This site posed a problem of charge as much as shape. Its surface was crowded with lysines and arginines, with small nonpolar patches between them, so a binder had to pair those charges, which water competes for, while also covering hydrocarbon. The target was a bacterial protein containing a methylated-DNA-[protein]-cysteine S-methyltransferase DNA binding domain. All structures and binding outcomes here were computed predictions, and none came from an experiment.

Target sequence: MSNISFLEKLQTAPQATFHKLDVVKSKRMAGAQTLYIPSVSDVAETIRKIPKGETKTIEQLRDDLAKIGKADTACPAKTIKYWKWMASLNESPVKYPEYDIPWWRVLKSGKPSRHMPGGIENQLKILKAEGVDIKL

The starting design, a 93-residue minibinder: QSRKEIVEEFLYDLIEDMDDIFDEVEEEYRKTKKLKKPLRKFRKEARKLVRKAFNKNEDKLSSDVLSEIIYKAYEYVLDYVYDFIEEYVFREN

Backbone model:
């Protein structure tokens, strides 16, 4: 497991980028012609806007990120990576308020992720306390 | 559950696992500033993840769905490597 601090990850994280997709990548992306690769801040803002008692899927976050980047679609890998980075701050002794977002309100295909702090049970517990009951 | 949903669920799980492996590549790069060996390690480990996922689901899914999942998973592994190289090249140059 990585021992690199969140600050080091943030300092080396690339800025958001916009790409025109070639024919091969476009076909893989369901016909999308443009791709937004979000920044950490983009993903943080998108998750921060999810109200208590609501959730969004990774696909819904990607739709929001695509709109921010004025692209047809958004990168799934960076969306998931930055979600996981910010979720891991839950276990950090150092606090980063700008990145302290409601990571538990994000669902992978409607389900919790085993990669979240405390695993599936913890994410379900937090959501239930907010009035969201996810059945597995 | 639609075929599209099954494929997406599988791919998102795979991406989450590959991301863990890729964190190790990034850490190695930060320590050594070398890219070639870490990316080779990633490619090898990512292929193991795809094979493991295939073996786990071989008897549970139709041949058509399995073929699509493996094809897309392999393409994701290649794109992950290419995108990382391009990102580092552009950022370094």
């Amino acid at each position: 497991m990585s021992n690199i601090s969140f600050l080091e990850k943030l300092q080396t994280a690339p800025q958001a980028t916009f790409h025109k997709l070639d024919v091969v990548k476009s076909k893989r992306m369901a016909g999308a012609q443009t791709l937004y690769i979000p920044s950490v801040s983009d993903v943080a803002e998108t998750i921060r806007k999810i109200p208590k008692g609501e959730t969004k899927t990774i696909e819904q976050l990607r739709d929001d990120l695509a709109k921010i980047g004025k692209a047809d679609t958004a990168c799934p890998a960076k969306t998931i990576k930055y979600w996981k980075w910010m979720a891991s701050l839950n276990e950090s002794p150092v606090k980063y308020p700008e990145y302290d977002i409601p990571w538990w309100r994000v669902l992978k295909s409607g389900k919790p992720s085993r990669h979240m702090p405390g695993g599936i049970e913890n994410q379900l517990k937090i959501l239930k306390a907010e009035g969201v009951d996810i059945k597995l | 559950q639609s075929r599209k949903e099954i494929v997406e669920e599988f791919l998102y799980d795979l991406i989450e696992d590959m991301d863990d492996i890729f964190d190790e590549v990034e850490e190695e790069y930060r320590k050594t500033k070398k890219l070639k060996k870490p990316l080779r390690k990633f490619r090898k480990e990512a292929r193991k993840l795809v094979r493991k996922a295939f073996n786990k689901n071989e008897d549970k899914l139709s041949s058509d769905v399995l073929s699509e999942i493996i094809y897309k998973a392999y393409e994701y592994v290649l794109d992950y490597v290419y995108d990382f190289i391009e990102e580092y090249v552009f950022r370094e140059n």

The binder faced the site with helices 1 and 3. Each step edited the working design, meaning the best one so far, and was compared with it.

## Step 1: Y71L+E75D

On binder helix 3, Y71 had no lasting target contact, and E75 lay against target R28. Editing both was predicted to improve binding, and this became the working design.

L71 rested on target R28, while D75 formed a salt bridge with that arginine and touched target K25. Binder D79 also paired with K25. Arginine offers a hydrocarbon stem and a charged tip, and these edits plausibly served both.

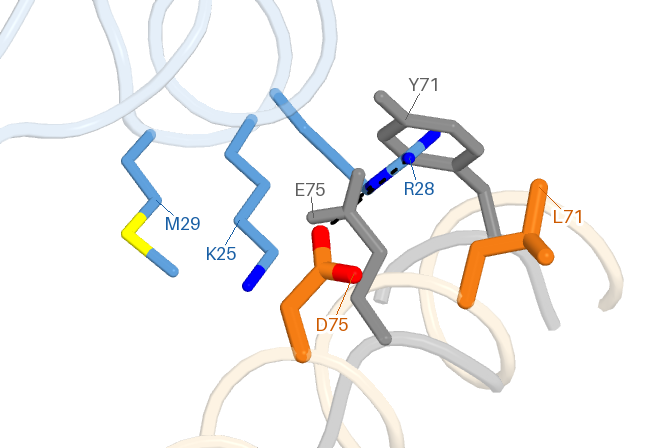
Y71L+E75D near target K25, R28 and M29, with the old binder overlaid on the new pose, old side chains gray, new ones orange and target residues blue. Throughout, dashed lines are the polar contacts of just the one model drawn; the text counts only contacts that most of the models share.

## Step 2: Y12Q+D75M+D83H

Y12, on binder helix 1, sat against target I58, E59, P76, I80 and K108 and hydrogen-bonded to E59 and R62. On helix 3, D75 paired with target R28, and D83 hydrogen-bonded to target T17 and H19. The variant was expected to be a weaker binder.

Q12 kept only target I58 and K108, M75 touched R28 without a salt bridge, and H83 moved to target I37 and K78. Losing the ring and the charge pair may both have mattered.

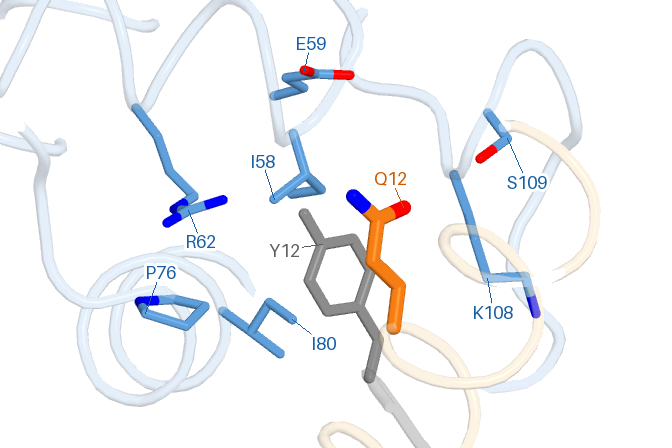
Y12Q beside target I58, E59, R62, P76, I80 and K108.

## Step 3: D13T+R30Q

Both edits fell on binder helix 1, where D13 paired with target K108 and R30 grazed target T12. The predicted effect was negative.

The binder shifted, and Q30 found no stable partner. T13 still hydrogen-bonded to target K108, but a neutral hydroxyl probably held the lysine less well than a carboxylate.

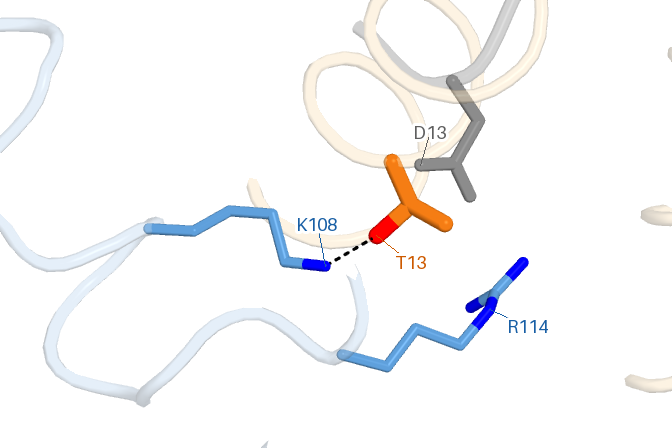
D13T near target K108 and R114.

## Step 4: D17E+D20E

Along binder helix 1, D17 had no consistent contact and D20 only brushed target K84. Lengthening both acids was predicted to impair binding severely.

E17 gained a salt bridge with target R114, and E20 hydrogen-bonded to target H115. Meanwhile binder D23 lost its pairing with target K81, and binder Y12 its packing against target E59. These contacts did not clearly explain so large a drop.

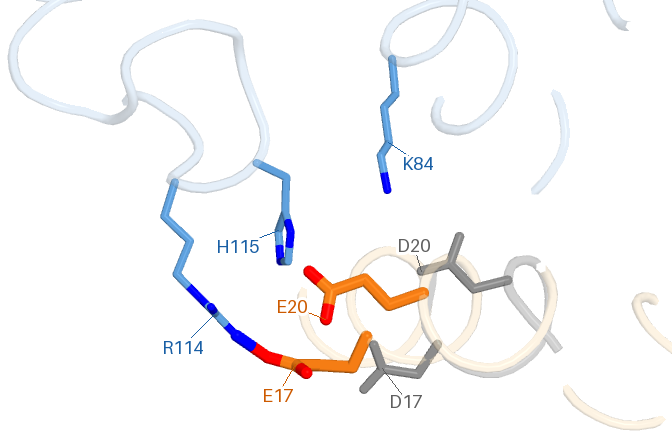
D17E+D20E near target K84, R114 and H115.

## Step 5: D20L+E87L

Binder D20 lay at the edge of target K84, and E87, late in helix 3, rested against target P14. With leucine at both, the design was expected to be a much weaker binder.

L20 met target H115, but L87 hardly reached P14, and binder D23 again lost target K81. Removing acids that faced so basic a surface may have contributed.

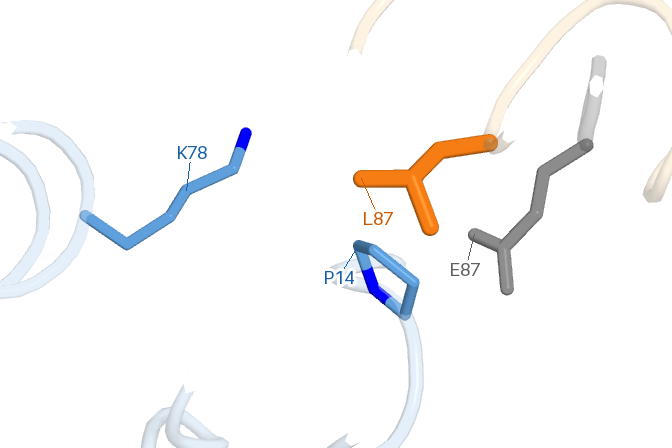
E87L near target P14 and K78, with the old binder overlaid on the new pose.

## Step 6: D23T+D83E+E87R

Binder D23 paired with target K81, D83 hydrogen-bonded to target T17 and H19, and E87 touched target P14. Together the edits left predicted binding about unchanged, so the working design stayed.

In a shifted pose, T23 hydrogen-bonded to target K9, E83 bridged target K78 and K81, and R87 made only glancing contact. Binder D19 and D79 lost salt bridges, so gains and losses perhaps cancelled.

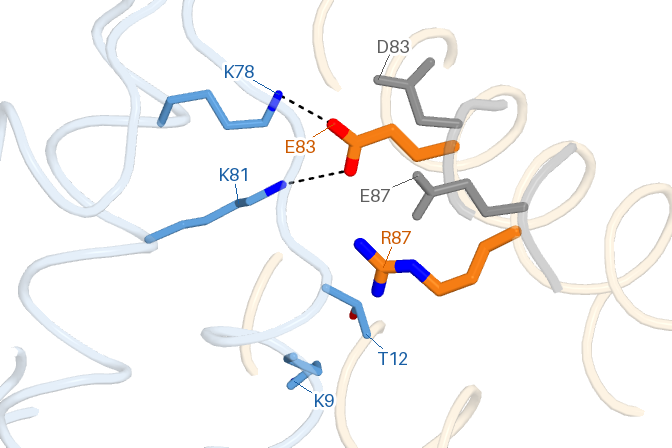
D83E+E87R near target K9, T12, K78 and K81, with the old binder overlaid on the new pose.

## Step 7: E16D+R30L+Y80H+Y88L

On binder helix 1, E16 lay against target I80 and H115 and paired with K108, while R30 skimmed target T12. On helix 3, Y80 covered target I37, A77 and K78, and Y88 hydrogen-bonded to the T12 backbone. These edits were predicted to diminish binding sharply.

The binder moved. D16 paired with target K84 and K108 but left I80, H80 kept only A77, and both leucines were disengaged. Reduced nonpolar coverage was a possible cause, though no edit was isolated.

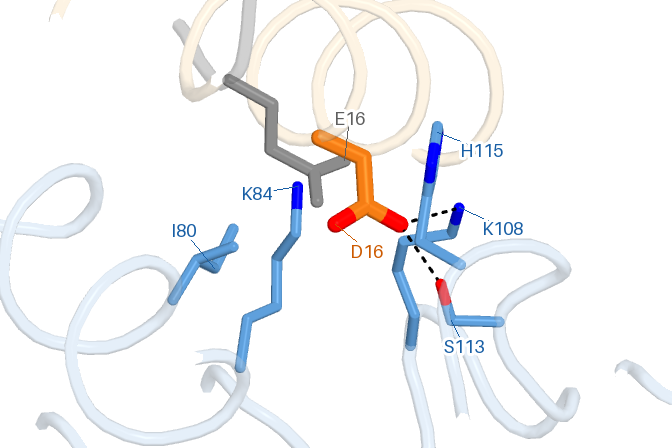
E16D among target I80, K84, K108, S113 and H115.

## Step 8: I15V+E87I+Y88N

I15, on binder helix 1, touched target P76 and A77. Binder E87 met target P14, and Y88 bonded to the target T12 backbone. The resulting design was expected to bind more weakly.

V15 traded target P76 for I80, I87 settled against target H19, K25, M29 and L35, and N88 made only faint contacts. The altered pose broke the salt bridges of binder D75 and D79, which may have outweighed the new packing.

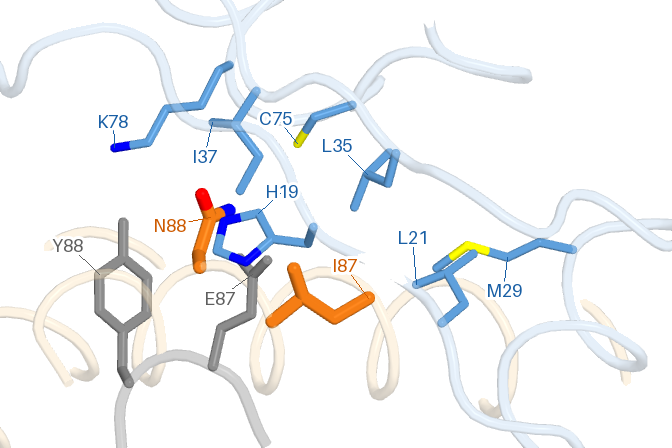
E87I+Y88N near target H19, M29, L35, I37 and K78, with the old binder overlaid on the new pose.

## Step 9: D13K+K72R

Binder D13 formed a salt bridge with target K108, while K72, on helix 3, just reached target R28. The predicted effect was strongly negative.

Neither new residue held a contact, and as the binder shifted, its Y12 lost target I58 and the hydrogen bond to E59. Repulsion between K13 and target K108 was a likely contributor.

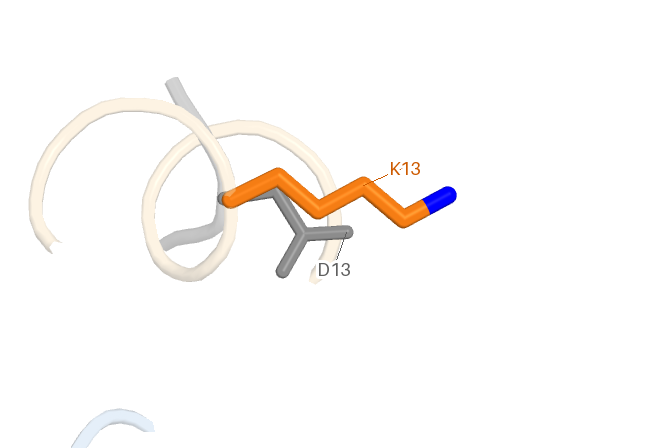
D13K with the old binder overlaid on the new pose and no target residue near enough to draw.

## Step 10: E16Y+Y80W+D83N+E87K

Binder E16 paired with target K108, Y80 covered target I37, A77 and K78, D83 bonded to target T17 and H19, and E87 touched target P14. The combination was predicted to impair binding greatly.

No reliable placement emerged, so new contacts could not be read. Stripping acids and adding a lysine probably suited this positive surface poorly.

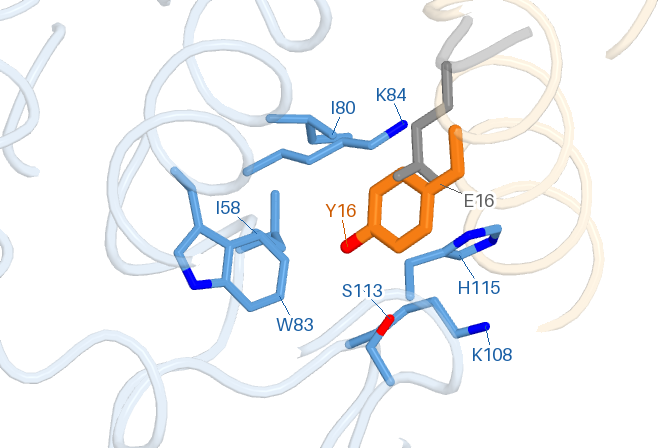
E16Y near target I80, K84, K108 and H115.

## Step 11: R30S+K72D

Both old binder residues were peripheral, with R30 brushing target T12 and K72 brushing target R28. This variant was expected to be a far weaker binder.

S30 lay loosely by target S2 and N3, and D72 touched target R28 without forming a salt bridge. The contacts left the size of the loss unexplained.

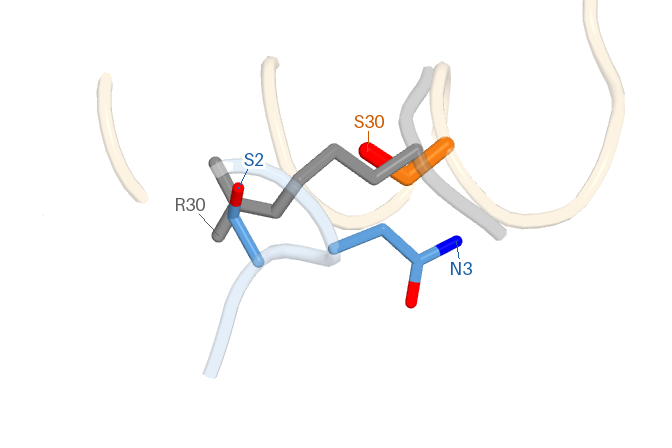
R30S near target S2 and N3, with the old binder overlaid on the new pose.

## Step 12: E8R+R30N+Y76K+Y80F

On binder helix 1, E8 sat near the like-charged target E59, and R30 grazed target T12. On helix 3, Y76 lay against target M29, L35, C75 and P76 and hydrogen-bonded to R62, while Y80 covered I37, A77 and K78. The predicted effect was roughly neutral, and the edits were not kept.

R8 formed a salt bridge with target E59, and N30 remained marginal. K76 scarcely met target P76, and F80 kept only A77. Better charge matching may have offset the lost packing.

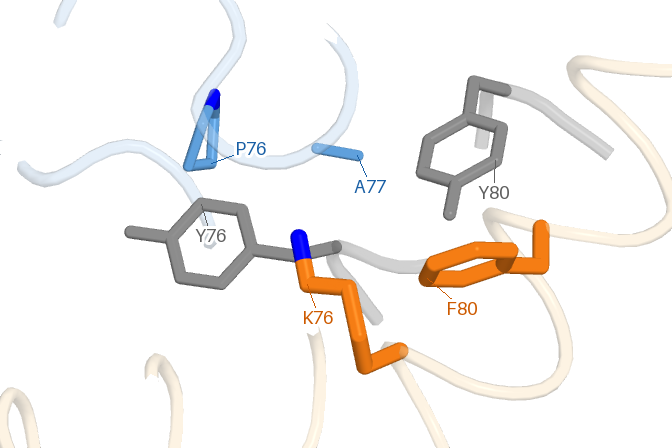
Y76K+Y80F beside target P76 and A77, with the old binder overlaid on the new pose.

## Step 13: E16Y+D79K

Binder E16 paired with target K108, and D79, on helix 3, paired with target K25 and touched L35. Replacing them was predicted to diminish binding substantially.

Y16 fitted against target I80, K84 and H115, and K79 touched target M29. Both salt bridges were gone, however, and the new contacts apparently could not compensate.

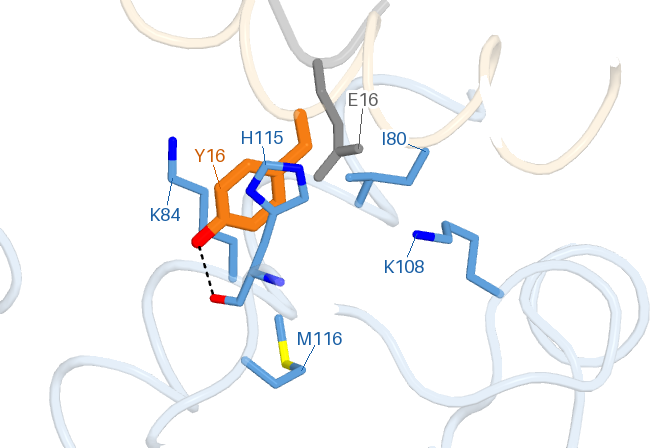
E16Y among target I80, K84, K108, H115 and M116.

## Step 14: D19L+K72L+V77I

D19, on binder helix 1, paired with target K81. On helix 3, K72 and V77 lightly touched target R28 and A77, respectively. The variant was expected to be a stronger binder and became the working design.

L19 covered target A77, I80 and K81, L72 lay against target R28 and M29, and I77 stayed marginal. Burying hydrocarbon probably repaid the lost salt bridge. Leucine at 72 also seemed a better match than the charged residues tried there, though no edit was tested alone.

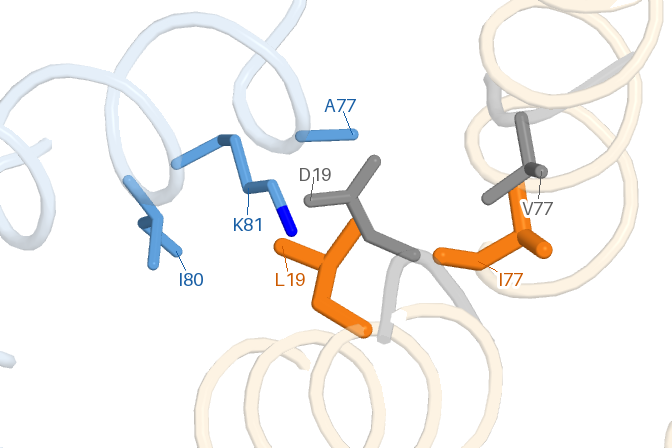
D19L+V77I beside target A77, I80 and K81.

## Step 15: E5K+Y12R+E16D+L71F

On binder helix 1, E5 grazed target S109, Y12 nestled between target I58, P76 and K108, and E16 bonded to K108 and S113. Binder L71 rested on target R28. The predicted effect was negative and large.

The variant had no trustworthy pose. Arginine at 12 would have replaced a well-fitted ring with positive charge near target R62 and K108, one plausible cause among several.

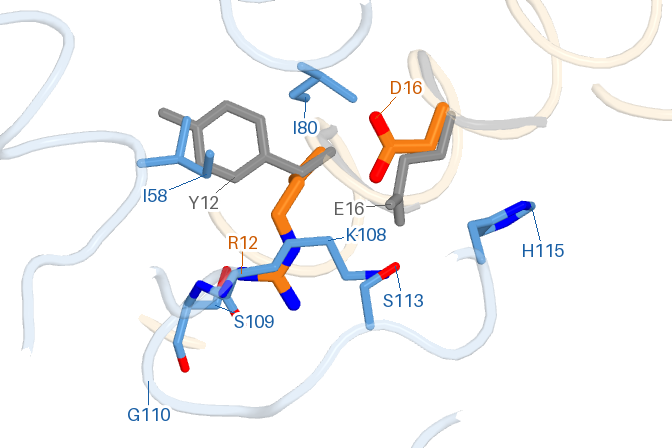
Y12R+E16D near target I58, I80, K108, S113 and H115, with the variant overlaid on the earlier design's pose.

## Step 16: D17E+D20E+E68L+E86A

By now binder D17 paired with target R114, D20 paired with target K84, and both hydrogen-bonded to H115. On helix 3, E68 skimmed target R28 and E86 had no regular partner. These edits were predicted to boost binding and were carried forward.

Both glutamates kept those salt bridges and lay against target H115. L68 joined the leucines around target R28, while A86 stayed free. The same glutamate pair had fared badly in step 4, so the gain presumably depended on the accompanying edits or those from step 14.

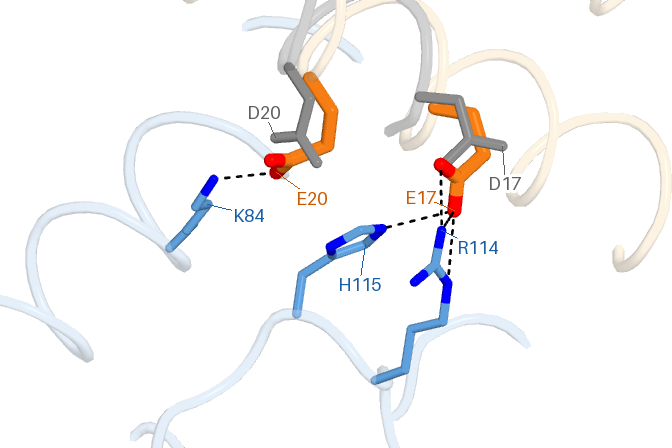
D17E+D20E beside target K84, R114 and H115.

## Step 17: Y12D+I70S+Y80F

Binder Y12 touched target I58, P76 and K108 and hydrogen-bonded to E59 and R62. On helix 3, I70 made no persistent target contact, and Y80 covered target A77, K78 and K81. The edits were predicted to impair binding heavily.

No dependable complex was obtained. Y80F had appeared in the neutral step 12, so suspicion fell more on D12, which removed the ring and put an acid near target E59. S70 might also have loosened the binder's fold.

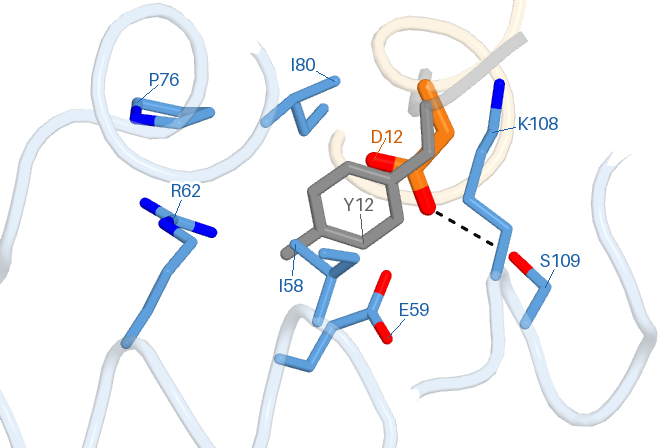
Y12D near target I58, E59, R62, P76, I80 and K108.

## What the target wanted

The best design came from step 16 and combined Y71L+E75D, D19L+K72L+V77I and D17E+D20E+E68L+E86A. It was expected to be a much stronger binder than the start, and its interface was modelled with confidence.

Final sequence: QSRKEIVEEFLYDLIEEMLEIFDEVEEEYRKTKKLKKPLRKFRKEARKLVRKAFNKNEDKLSSDVLSLIILLAYDYILDYVYDFIAEYVFREN

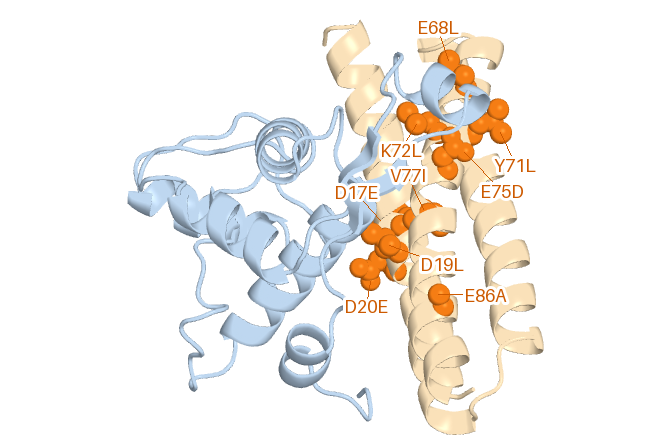
The final complex, with the target pale blue, the binder pale orange and side chains that differ from the start shown as orange spheres.

The predictions favored nonpolar contacts bordered by acids. On binder helix 1, Y12 supplied a ring for target I58 and P76 and hydrogen bonds to E59 and R62, while I15 and L19 covered the patch around target A77 and I80. Binder D13 and E16 paired with target K108, E9 with K111, E17 with R114, E20 with K84, and D23 with K81 and K84.

On binder helix 3, they favored leucines at 68, 71 and 72 around target R28, with aspartates at 75, 79 and 83 for target R28, K25 and K78. Binder Y76 and Y80 covered the region from target M29 and P76 to K81, although a variant replacing both had broken even.

Because edits came in groups, the warnings were inferences. The predictions argued against replacing binder Y12, D13 or E16, putting charge at 72, and placing lysine at 13 or 79 opposite the target's own lysines. Extra hydrophobic contact looked most useful where it left the pose and most of the surrounding salt bridges intact.